# Side-chain changes in an antibody Fv modelled against a Microbacteriaceae metallopeptidase family protein

The surface covered by the binder comprised one face of a helix, a stretch of β-strand with the loop leading into it, and a nearby arginine-bearing loop. The target was a metallopeptidase family protein from Microbacteriaceae, possibly a single domain of it, and the binder was an antibody Fv.

Target sequence: MNTRRDLFEATVRASADYLVDLWPHELASLTIDVLPMPDQPEQVEGVARWRVVPSRMRVVLFRIPIERMSRLHRDDDWHRRLMVESCVFRAVGELIGKDPWELAPDRFRHG

Starting Fv: VH: EVQLVESGGGLIQPGGSLRLSCVVSGFLVSLQGMSWIRQAPGKGLEWVSVIVLSGKTNYADSVKGRFTISRDSSQNTLYLQMNSLRAEDTAVYYCARGQNEFDAWGQGTLVTVSS VL: DIQMTQSPSPLSASVGDRVTITCQASQDISNKLNWYQQKPGKAPKLLIHDATSLQAGVPSRFSGSGSGTDFTFTISSLQPEDIATYYCQQDKTIPLTFGGGTKVEIK

In silico complex, binder last:
Amino acid sequence: MNTRRDLFEATVRASADYLVDLWPHELASLTIDVLPMPDQPEQVEGVARWRVVPSRMRVVLFRIPIERMSRLHRDDDWHRRLMVESCVFRAVGELIGKDPWELAPDRFRHG
Amino acid sequence: EVQLVESGGGLIQPGGSLRLSCVVSGFLVSLQGMSWIRQAPGKGLEWVSVIVLSGKTNYADSVKGRFTISRDSSQNTLYLQMNSLRAEDTAVYYCARGQNEFDAWGQGTLVTVSS
Amino acid sequence: DIQMTQSPSPLSASVGDRVTITCQASQDISNKLNWYQQKPGKAPKLLIHDATSLQAGVPSRFSGSGSGTDFTFTISSLQPEDIATYYCQQDKTIPLTFGGGTKVEIK
């Protein structure tokens, strides 16, 4: 019973592959961890959806908080994939110091 | 939790081939750098090979052209195909998570290359 | 290739002693150095990454310092369970290379 987890992980892999194809030099050492929740949740703010470790070129995604974001809007496969992809792009952008529209211009629409 | 379990080691003659497997649980093998590291009996550690998230691979010079690292995402398994084995390849082979620091290790599997 | 030279090896000390192991790289590796502990018959365990950063769950008596070519690993007060071989390893350049190891023994 983890079809949503399987789709989450597949979306993460596809998003990472897309970015590595665009930025092969900058993301040559990229690694991505997927954990259910942070070890120490935020106290009064929402639970973090990701964390970056620039010294290791590492992104840690927190699956449950990301999945909650999808449920609050529309909980279908398209919206879930869009939310997961957005989180990957924003986390990788934070990791290497690029705004999401710089990182993935074909995937972001301007206002 | 995180587990890495190697298998496929054994006794083989020089020139032979073996395929090592490392079954991983607690993380996705395809989203991490994964390495093989070996240790000859009574000796130190030697990095052997890495496969990174993009699928790019690198090898120690001593094994280039003879060893191939690969992975199977559906089985969450890392492999090391070892061909043209030599006596100096005799070692415990560890599967490790990482491409820089190695923060999770299996128990190792012994490969003995001897007549 | 970057050669990593560890000293001393072996090292004998008493429980409670401060233990210092050095590691020298053949060229500048910035802070790209990791330290491992290996007990007999066991896989290595990562203690320190990026020269100074302690892994979660590792006792605070372990520490690392240095950058460039000269690095130091310290156990502030040696405990009986710290008997092991310690390895440094650089991750600046492929091939990744380890030091020769320092076996720490109790007197």

Residues were numbered sequentially along each chain, not by an antibody convention. All structures and binding effects were computed, and experiments might show otherwise.

At the start, heavy Leu28 rested on target Glu9. Heavy Leu31 lay against target Val12, Arg13 and Ile32 and paired with the Ile32 backbone, while heavy Leu53 also touched Ile32. Heavy Gln32 hydrogen-bonded to target Asp33 and the Ile32 backbone, and heavy Gln99 to the backbone of target Ser29. Target Arg56 formed salt bridges with heavy Glu101, light Asp50 and light Asp91, and also met light Asn34 and His49.

A script chose the changes. Each design was built on, and compared with, the best so far, termed the current lead.

## The light-chain periphery

Design 1 introduced light p.Ser53Thr/p.Gln55Glu in CDR-L2, where neither original residue had a consistent target contact. In this binder, the pair boosted predicted binding, and the design became the current lead. Neither new residue engaged the target steadily. Elsewhere, heavy Ser30 gained a hydrogen bond to target Arg13, and heavy Asn100 packed against target Arg56 in place of heavy Glu101 and light His49. The added negative charge may have suited an arginine-bearing surface, but the changes were not tested separately.

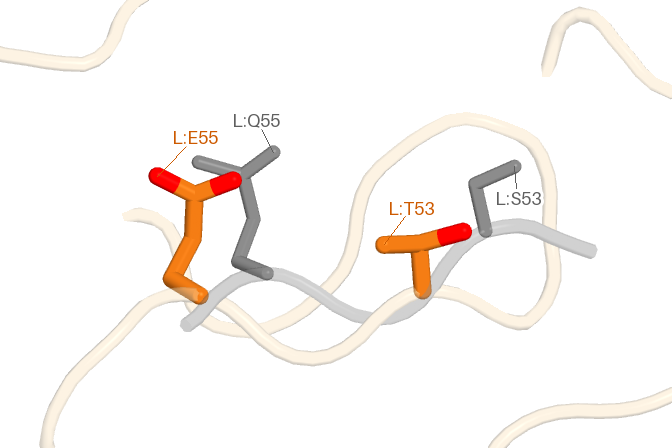
Light p.Ser53Thr/p.Gln55Glu, with old side chains gray and new ones orange; target residues, blue in close-ups, were too distant to draw. Here and below, any dashes link polar atoms that lie close in one sampled model; the discussion ignores those that don't recur across predictions.

## Contacts with the target strand and helix

Design 2 carried heavy p.Gly33Leu/p.Leu53Gln/p.Ser54Asn. Heavy Leu53 had lain across target Leu30, Thr31 and Ile32, while heavy Gly33 had grazed target Thr31, and heavy Ser54 target Val20 and Ala28. With these changes, the binder ended up binding far worse in the model. No reliable pose emerged. Crowding at the former glycine and loss of nonpolar packing were both plausible causes.

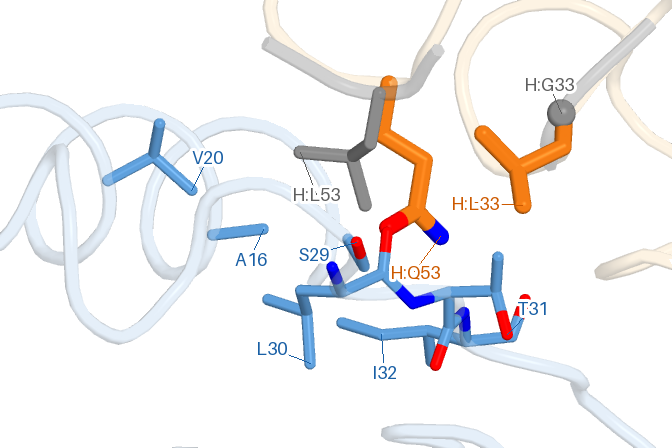
Heavy p.Gly33Leu/p.Leu53Gln, overlaid on the earlier pose, with target Ala16, Val20 and Ser29 to Ile32.

Design 3 combined heavy p.Leu53Tyr/p.Gln99Met with light p.Asp91Glu. These positions had supplied, respectively, packing on target Leu30 to Ile32, a hydrogen bond to the target Ser29 backbone and a salt bridge to target Arg56. The combination badly hurt predicted binding. The Fv could not be placed with confidence. Methionine lacks glutamine's hydrogen-bonding amide and the other replacements were larger, so any of them could have disturbed the fit.

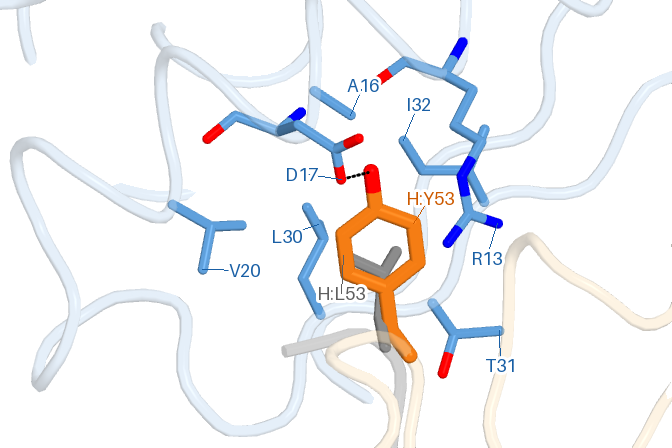
Heavy p.Leu53Tyr with target Arg13, Ala16, Asp17, Val20 and Leu30 to Ile32.

Design 4 joined heavy p.Leu28Gly/p.Asn100Ser to light p.Asp91Asn. The leucine had touched target Glu9, the asparagine had rested on target Arg56, and the aspartate had paired with that arginine's charge. Per the model, the set probably impaired recognition severely. The bound arrangement was uncertain. Lost packing, a more flexible CDR-H1 and removal of a negative charge may each have contributed.

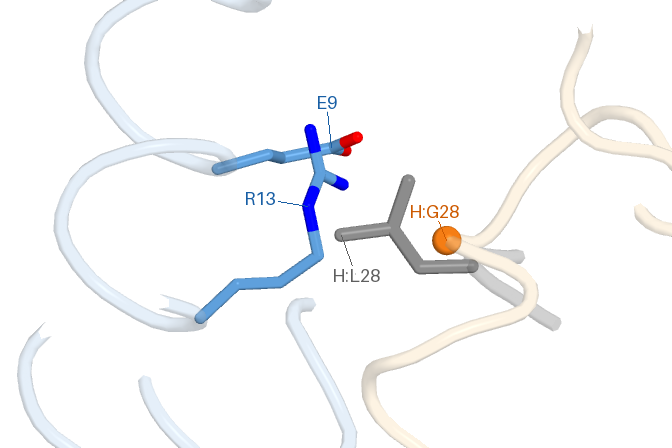
Heavy p.Leu28Gly with target Glu9 and Arg13.

Design 5 paired heavy p.Ser30Asn with light p.Asp50Glu, replacing a serine hydrogen-bonded to target Arg13 and an aspartate salt-bridged to target Arg56. In this binder, the changes reduced predicted binding. Heavy Asn30 packed on target Arg13 and bonded to it through its own backbone, but light Glu50 had no lasting contact. Target Arg56 gained salt bridges with heavy Asp103 and light Glu55. Heavy Gln32 lost its hydrogen bonds to the strand and replaced heavy Leu53 against target Thr31. The losses apparently outweighed the gains.

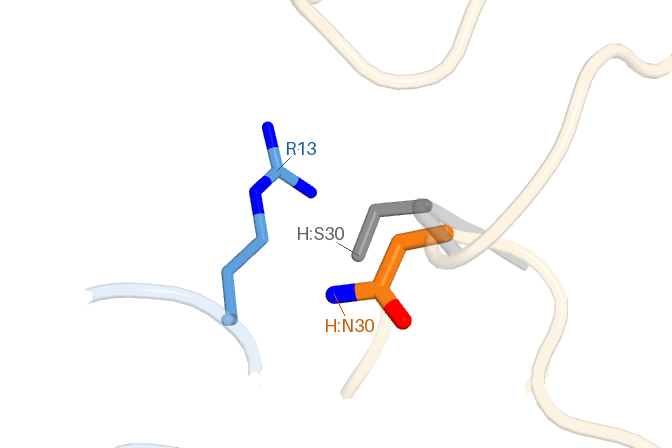
Heavy p.Ser30Asn beside target Arg13.

Design 6 contained only heavy p.Leu53Phe, at the CDR-H2 leucine covering target Leu30, Thr31 and Ile32. As for this change, the binder ended up with much weaker predicted binding. The model found no convincing placement. Because phenylalanine is also hydrophobic, the site probably selected for shape, admitting a branched aliphatic chain more readily than a rigid ring.

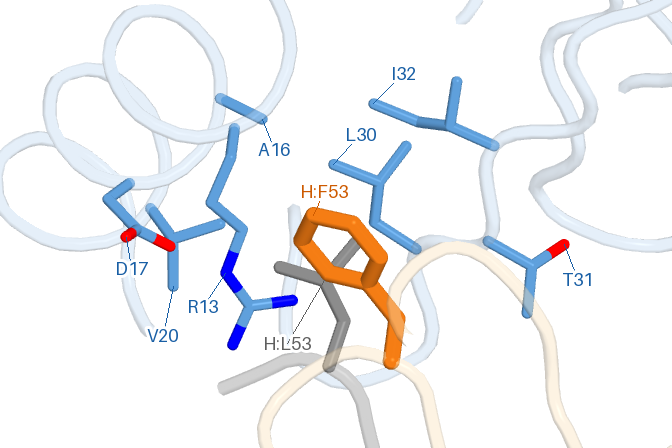
Heavy p.Leu53Phe with target Arg13, Ala16, Asp17, Val20 and Leu30 to Ile32.

Design 7 concerned the adjacent heavy p.Ser54Asp, where serine had only brushed target Val20 and Ala28. It greatly hurt modelled binding to the target. No dependable complex was obtained. A carboxylate is costly to strip of water, and these nonpolar neighbours presumably offered nothing in return.

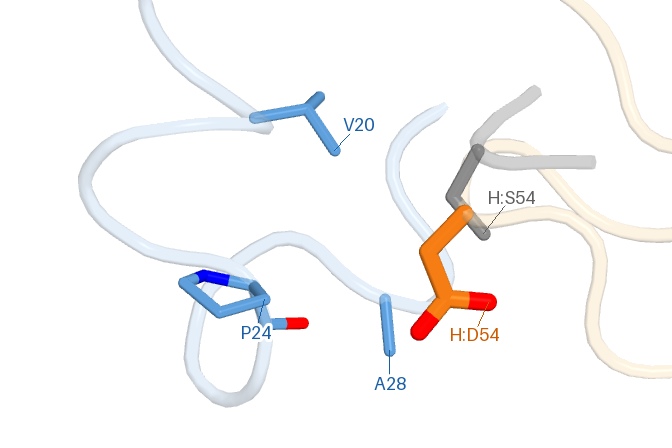
Heavy p.Ser54Asp with target Val20, Pro24 and Ala28.

## CDR-H3 and the surrounding loops

Design 8 made the change heavy p.Asp103Glu, at a CDR-H3 aspartate with no persistent target contact in the current lead. Per the model, it probably enhanced recognition by a large margin, and it was carried forward. The pose shifted, and heavy Glu103 formed salt bridges with target Arg56 and Arg58. Heavy Arg97 paired with target Asp33, though it also approached the like charge of target Arg58. Heavy Gln32 traded its strand hydrogen bonds for packing on target Thr31, and heavy Ser30 lost its bond to target Arg13. With charge unchanged, the extra methylene probably supplied the reach to engage both arginines.

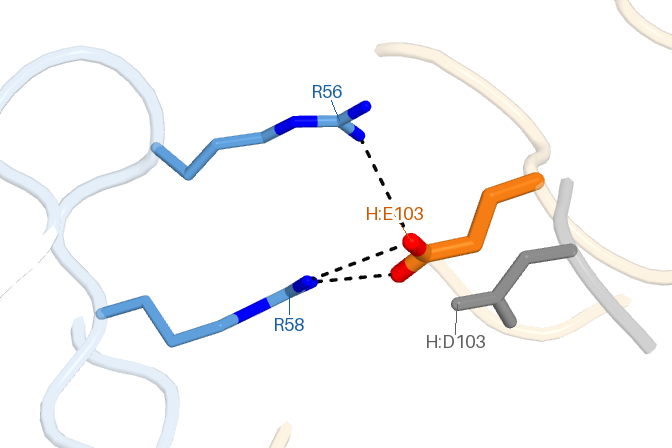
Heavy p.Asp103Glu with target Arg56 and Arg58.

Design 9 introduced heavy p.Leu28Phe/p.Arg97Ile. The leucine had contacted target Glu9 and Val34, and the arginine had bridged to target Asp33 while lying near target Arg58. In this binder, the pair sharply reduced predicted binding. Its orientation on the target was unresolved. Losing the salt bridge may have cost more than relief from repulsion returned, although the larger ring could also have been responsible.

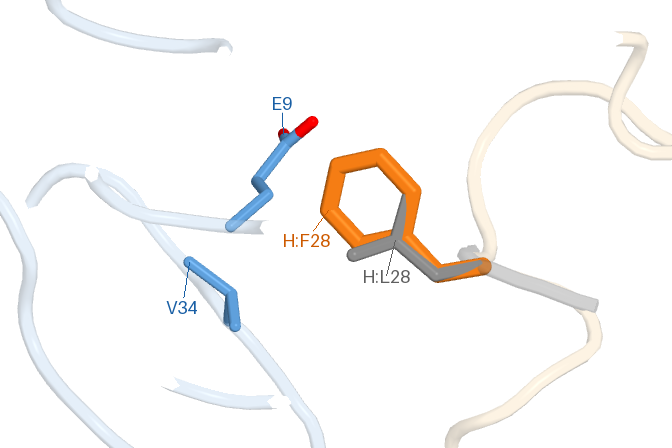
Heavy p.Leu28Phe, overlaid on the earlier pose, with target Glu9 and Val34.

Design 10 combined heavy p.Gln32Leu with the reversion light p.Glu55Gln. In the current lead, heavy Gln32 lay against target Thr31, and light Glu55 had acquired a salt bridge to target Arg56. The binder ended up binding far worse in the prediction, with no trustworthy pose. Neutralizing a partner of the arginine was one likely cost, and placing leucine beside the strand's polar backbone was possibly another.

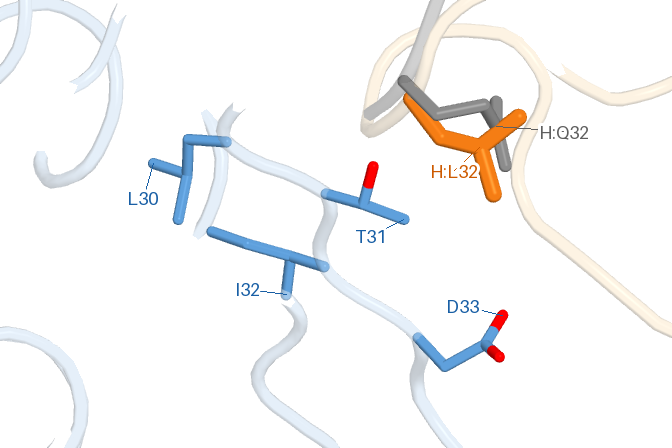
Heavy p.Gln32Leu with target Leu30, Thr31, Ile32 and Asp33.

Design 11 concerned heavy p.Leu53Glu/p.Glu101Arg, replacing a leucine in contact with target Leu30 and a glutamate paired with target Arg56. The changes severely hurt computed binding. New contacts could not be assigned reliably. Both looked chemically unfavorable, since one put a charge on a largely nonpolar patch and the other set arginine against arginine.

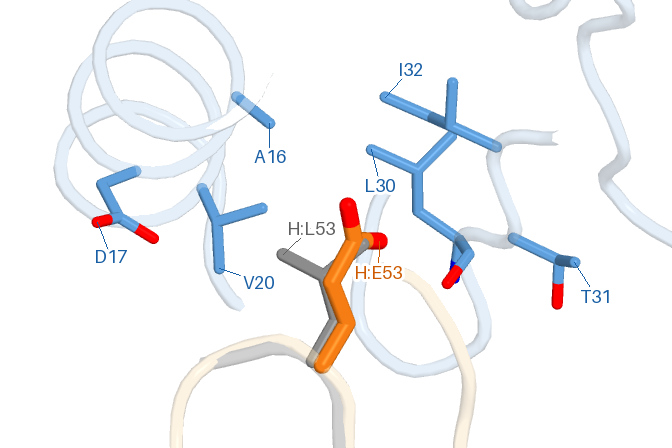
Heavy p.Leu53Glu, overlaid on the earlier pose, with target Ala16, Asp17, Val20 and Leu30 to Ile32.

Design 12 carried heavy p.Gln99Lys/p.Glu103Asp. The glutamine had bonded to the target Ala28 backbone and leaned on target Ser29, while the glutamate had bridged target Arg56 and Arg58. According to the model, recognition was probably much impaired. No well-defined complex resulted. Shortening the acid presumably undid the gain of design 8, and lysine may have added an unwelcome positive charge.

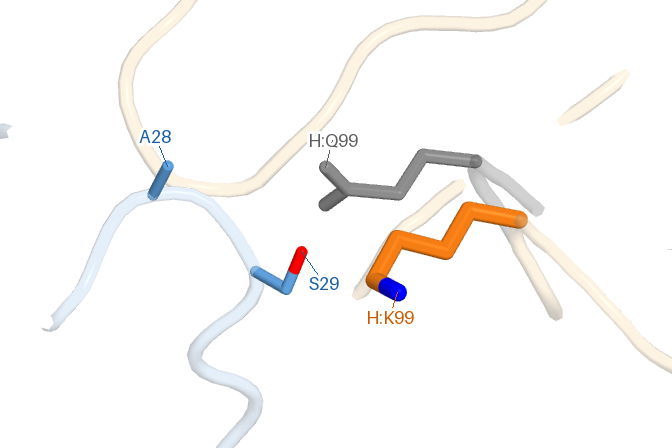
Heavy p.Gln99Lys with target Ala28 and Ser29.

Design 13 introduced heavy p.Gln32Thr/p.Glu101Tyr, at residues that had respectively packed on target Thr31 and formed a salt bridge with target Arg56. In this binder, the pair greatly reduced predicted binding. Threonine kept the contact with target Thr31, whereas tyrosine lay against target Arg56 without the salt bridge. Aromatic packing therefore seemed a poor substitute for a complementary charge.

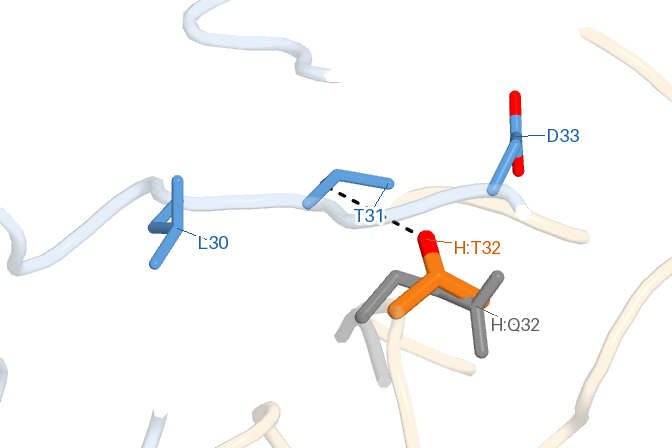
Heavy p.Gln32Thr with target Leu30, Thr31 and Asp33.

## CDR-H1 and the heavy-chain rim

Design 14 contained only heavy p.Leu28Thr, where leucine had rested on target Glu9 and Val34. As for this change, the binder was predicted to bind about as well as before, and the current lead was kept. Threonine made only glancing contact with target Glu9, suggesting that the leucine's packing contributed little.

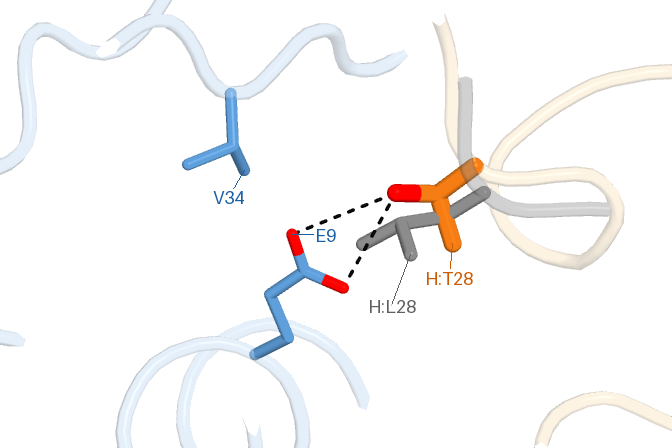
Heavy p.Leu28Thr with target Glu9 and Val34.

Design 15 concerned heavy p.Val52Phe/p.Thr57Ile/p.Asn100Gly. The valine and threonine had no regular target partners, and the asparagine had just reached target Ser29. The set helped predicted binding, and this design became the current lead. Heavy Phe52 lightly touched target Ala28, while heavy Ile57 and Gly100 made no sustained contact. Heavy Leu53 gained packing on target Arg13 and Thr31, heavy Gln32 left target Thr31 to bond again with the Ile32 backbone, and heavy Gln99 lost its bond to target Ala28. The benefit may have come indirectly from better seating along the strand, and could not be assigned to one change.

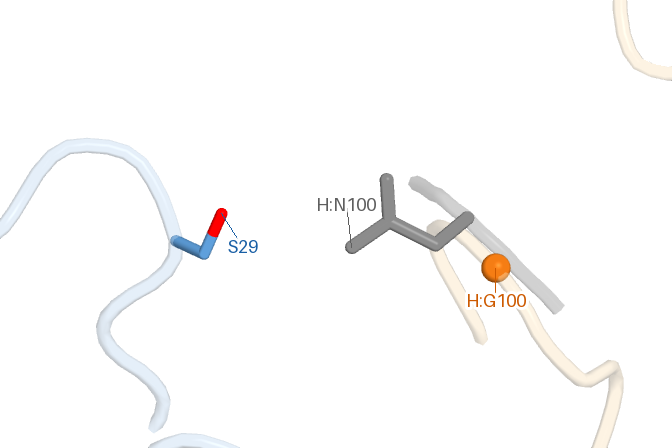
Heavy p.Asn100Gly with target Ser29.

Design 16 made the change heavy p.Phe27Leu, at a ring that had skimmed target Asp33. Per the model, it probably left recognition intact, and it was not retained. The leucine had no stable target contact. Heavy Gln32 exchanged its backbone hydrogen bond for packing on target Thr31, and the backbones of heavy Ser30 and Leu53 lost bonds to target Arg13. These contacts appeared able to rearrange at little net cost.

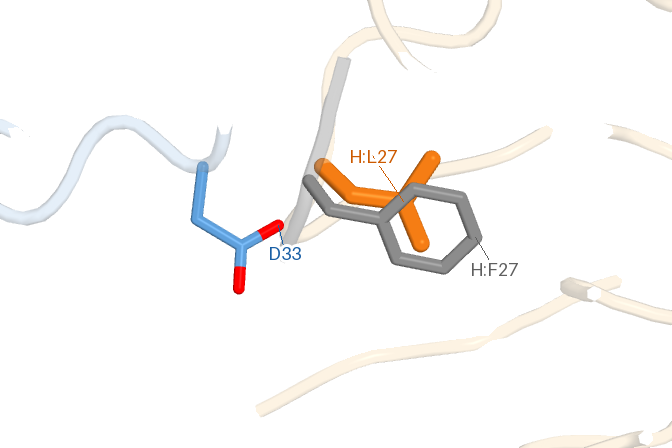
Heavy p.Phe27Leu with target Asp33.

Design 17 carried heavy p.Gln32Thr alone, replacing the glutamine bonded to the target Ile32 backbone. In this binder, the change did not appreciably alter predicted binding, and the current lead stood. Threonine packed on target Thr31, apparently an adequate exchange. This pointed to heavy p.Glu101Tyr as the main liability in design 13, although the backgrounds differed.

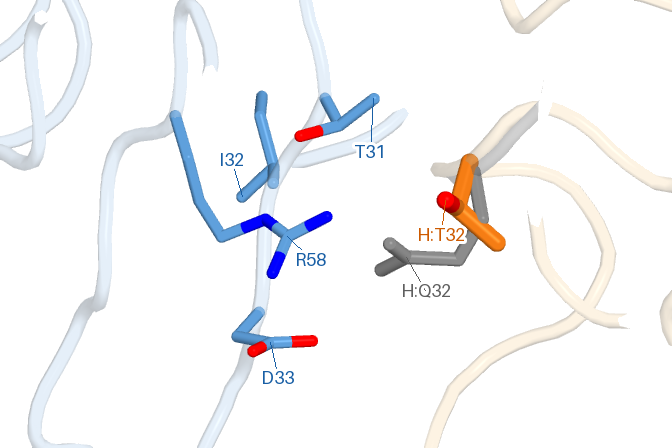
Heavy p.Gln32Thr with target Thr31, Ile32, Asp33 and Arg58.

## The interface as a whole

Design 15 was the best overall, with a confidently modelled interface and far better predicted binding than the start. It carried heavy p.Val52Phe/p.Thr57Ile/p.Asn100Gly/p.Asp103Glu and light p.Ser53Thr/p.Gln55Glu.

Final Fv: VH: EVQLVESGGGLIQPGGSLRLSCVVSGFLVSLQGMSWIRQAPGKGLEWVSVIFLSGKINYADSVKGRFTISRDSSQNTLYLQMNSLRAEDTAVYYCARGQGEFEAWGQGTLVTVSS VL: DIQMTQSPSPLSASVGDRVTITCQASQDISNKLNWYQQKPGKAPKLLIHDATTLEAGVPSRFSGSGSGTDFTFTISSLQPEDIATYYCQQDKTIPLTFGGGTKVEIK

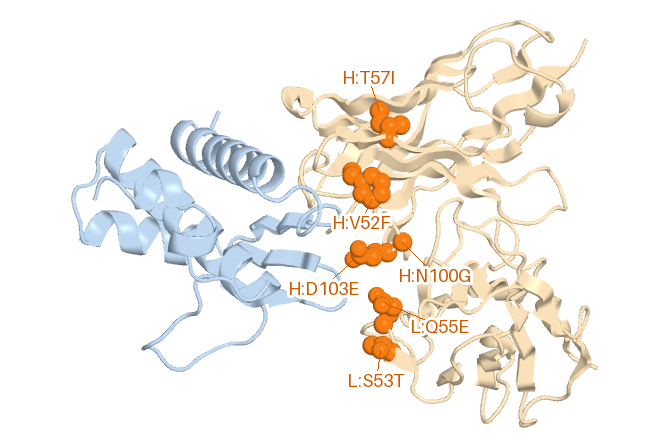
The final complex, with the target pale blue, the binder pale orange and side chains differing from the start as orange spheres.

The predictions favored acidic side chains long enough to reach target Arg56 and Arg58. Glutamate at heavy 103 had the clearest support. Heavy Glu101 and light Glu55 also paired with target Arg56, and heavy Arg97 with target Asp33. Designs removing these charges fared far worse, though each also carried another change.

Along the strand and helix, the predictions favored leucine at heavy 53 and a small, neutral serine at heavy 54. Heavy Leu31, never varied, supplied packing and backbone pairing with target Ile32, and heavy Gln99 bonded to the backbone of the preceding target loop. Threonine was tolerated at heavy 28 and 32, as was leucine at heavy 27. The modelled results argued chiefly against an aromatic ring at heavy 53, an acid at heavy 54 and loss of negative charge around the target arginines. Less directly, they also argued against polar residues at heavy 53 and replacement of heavy Gln99.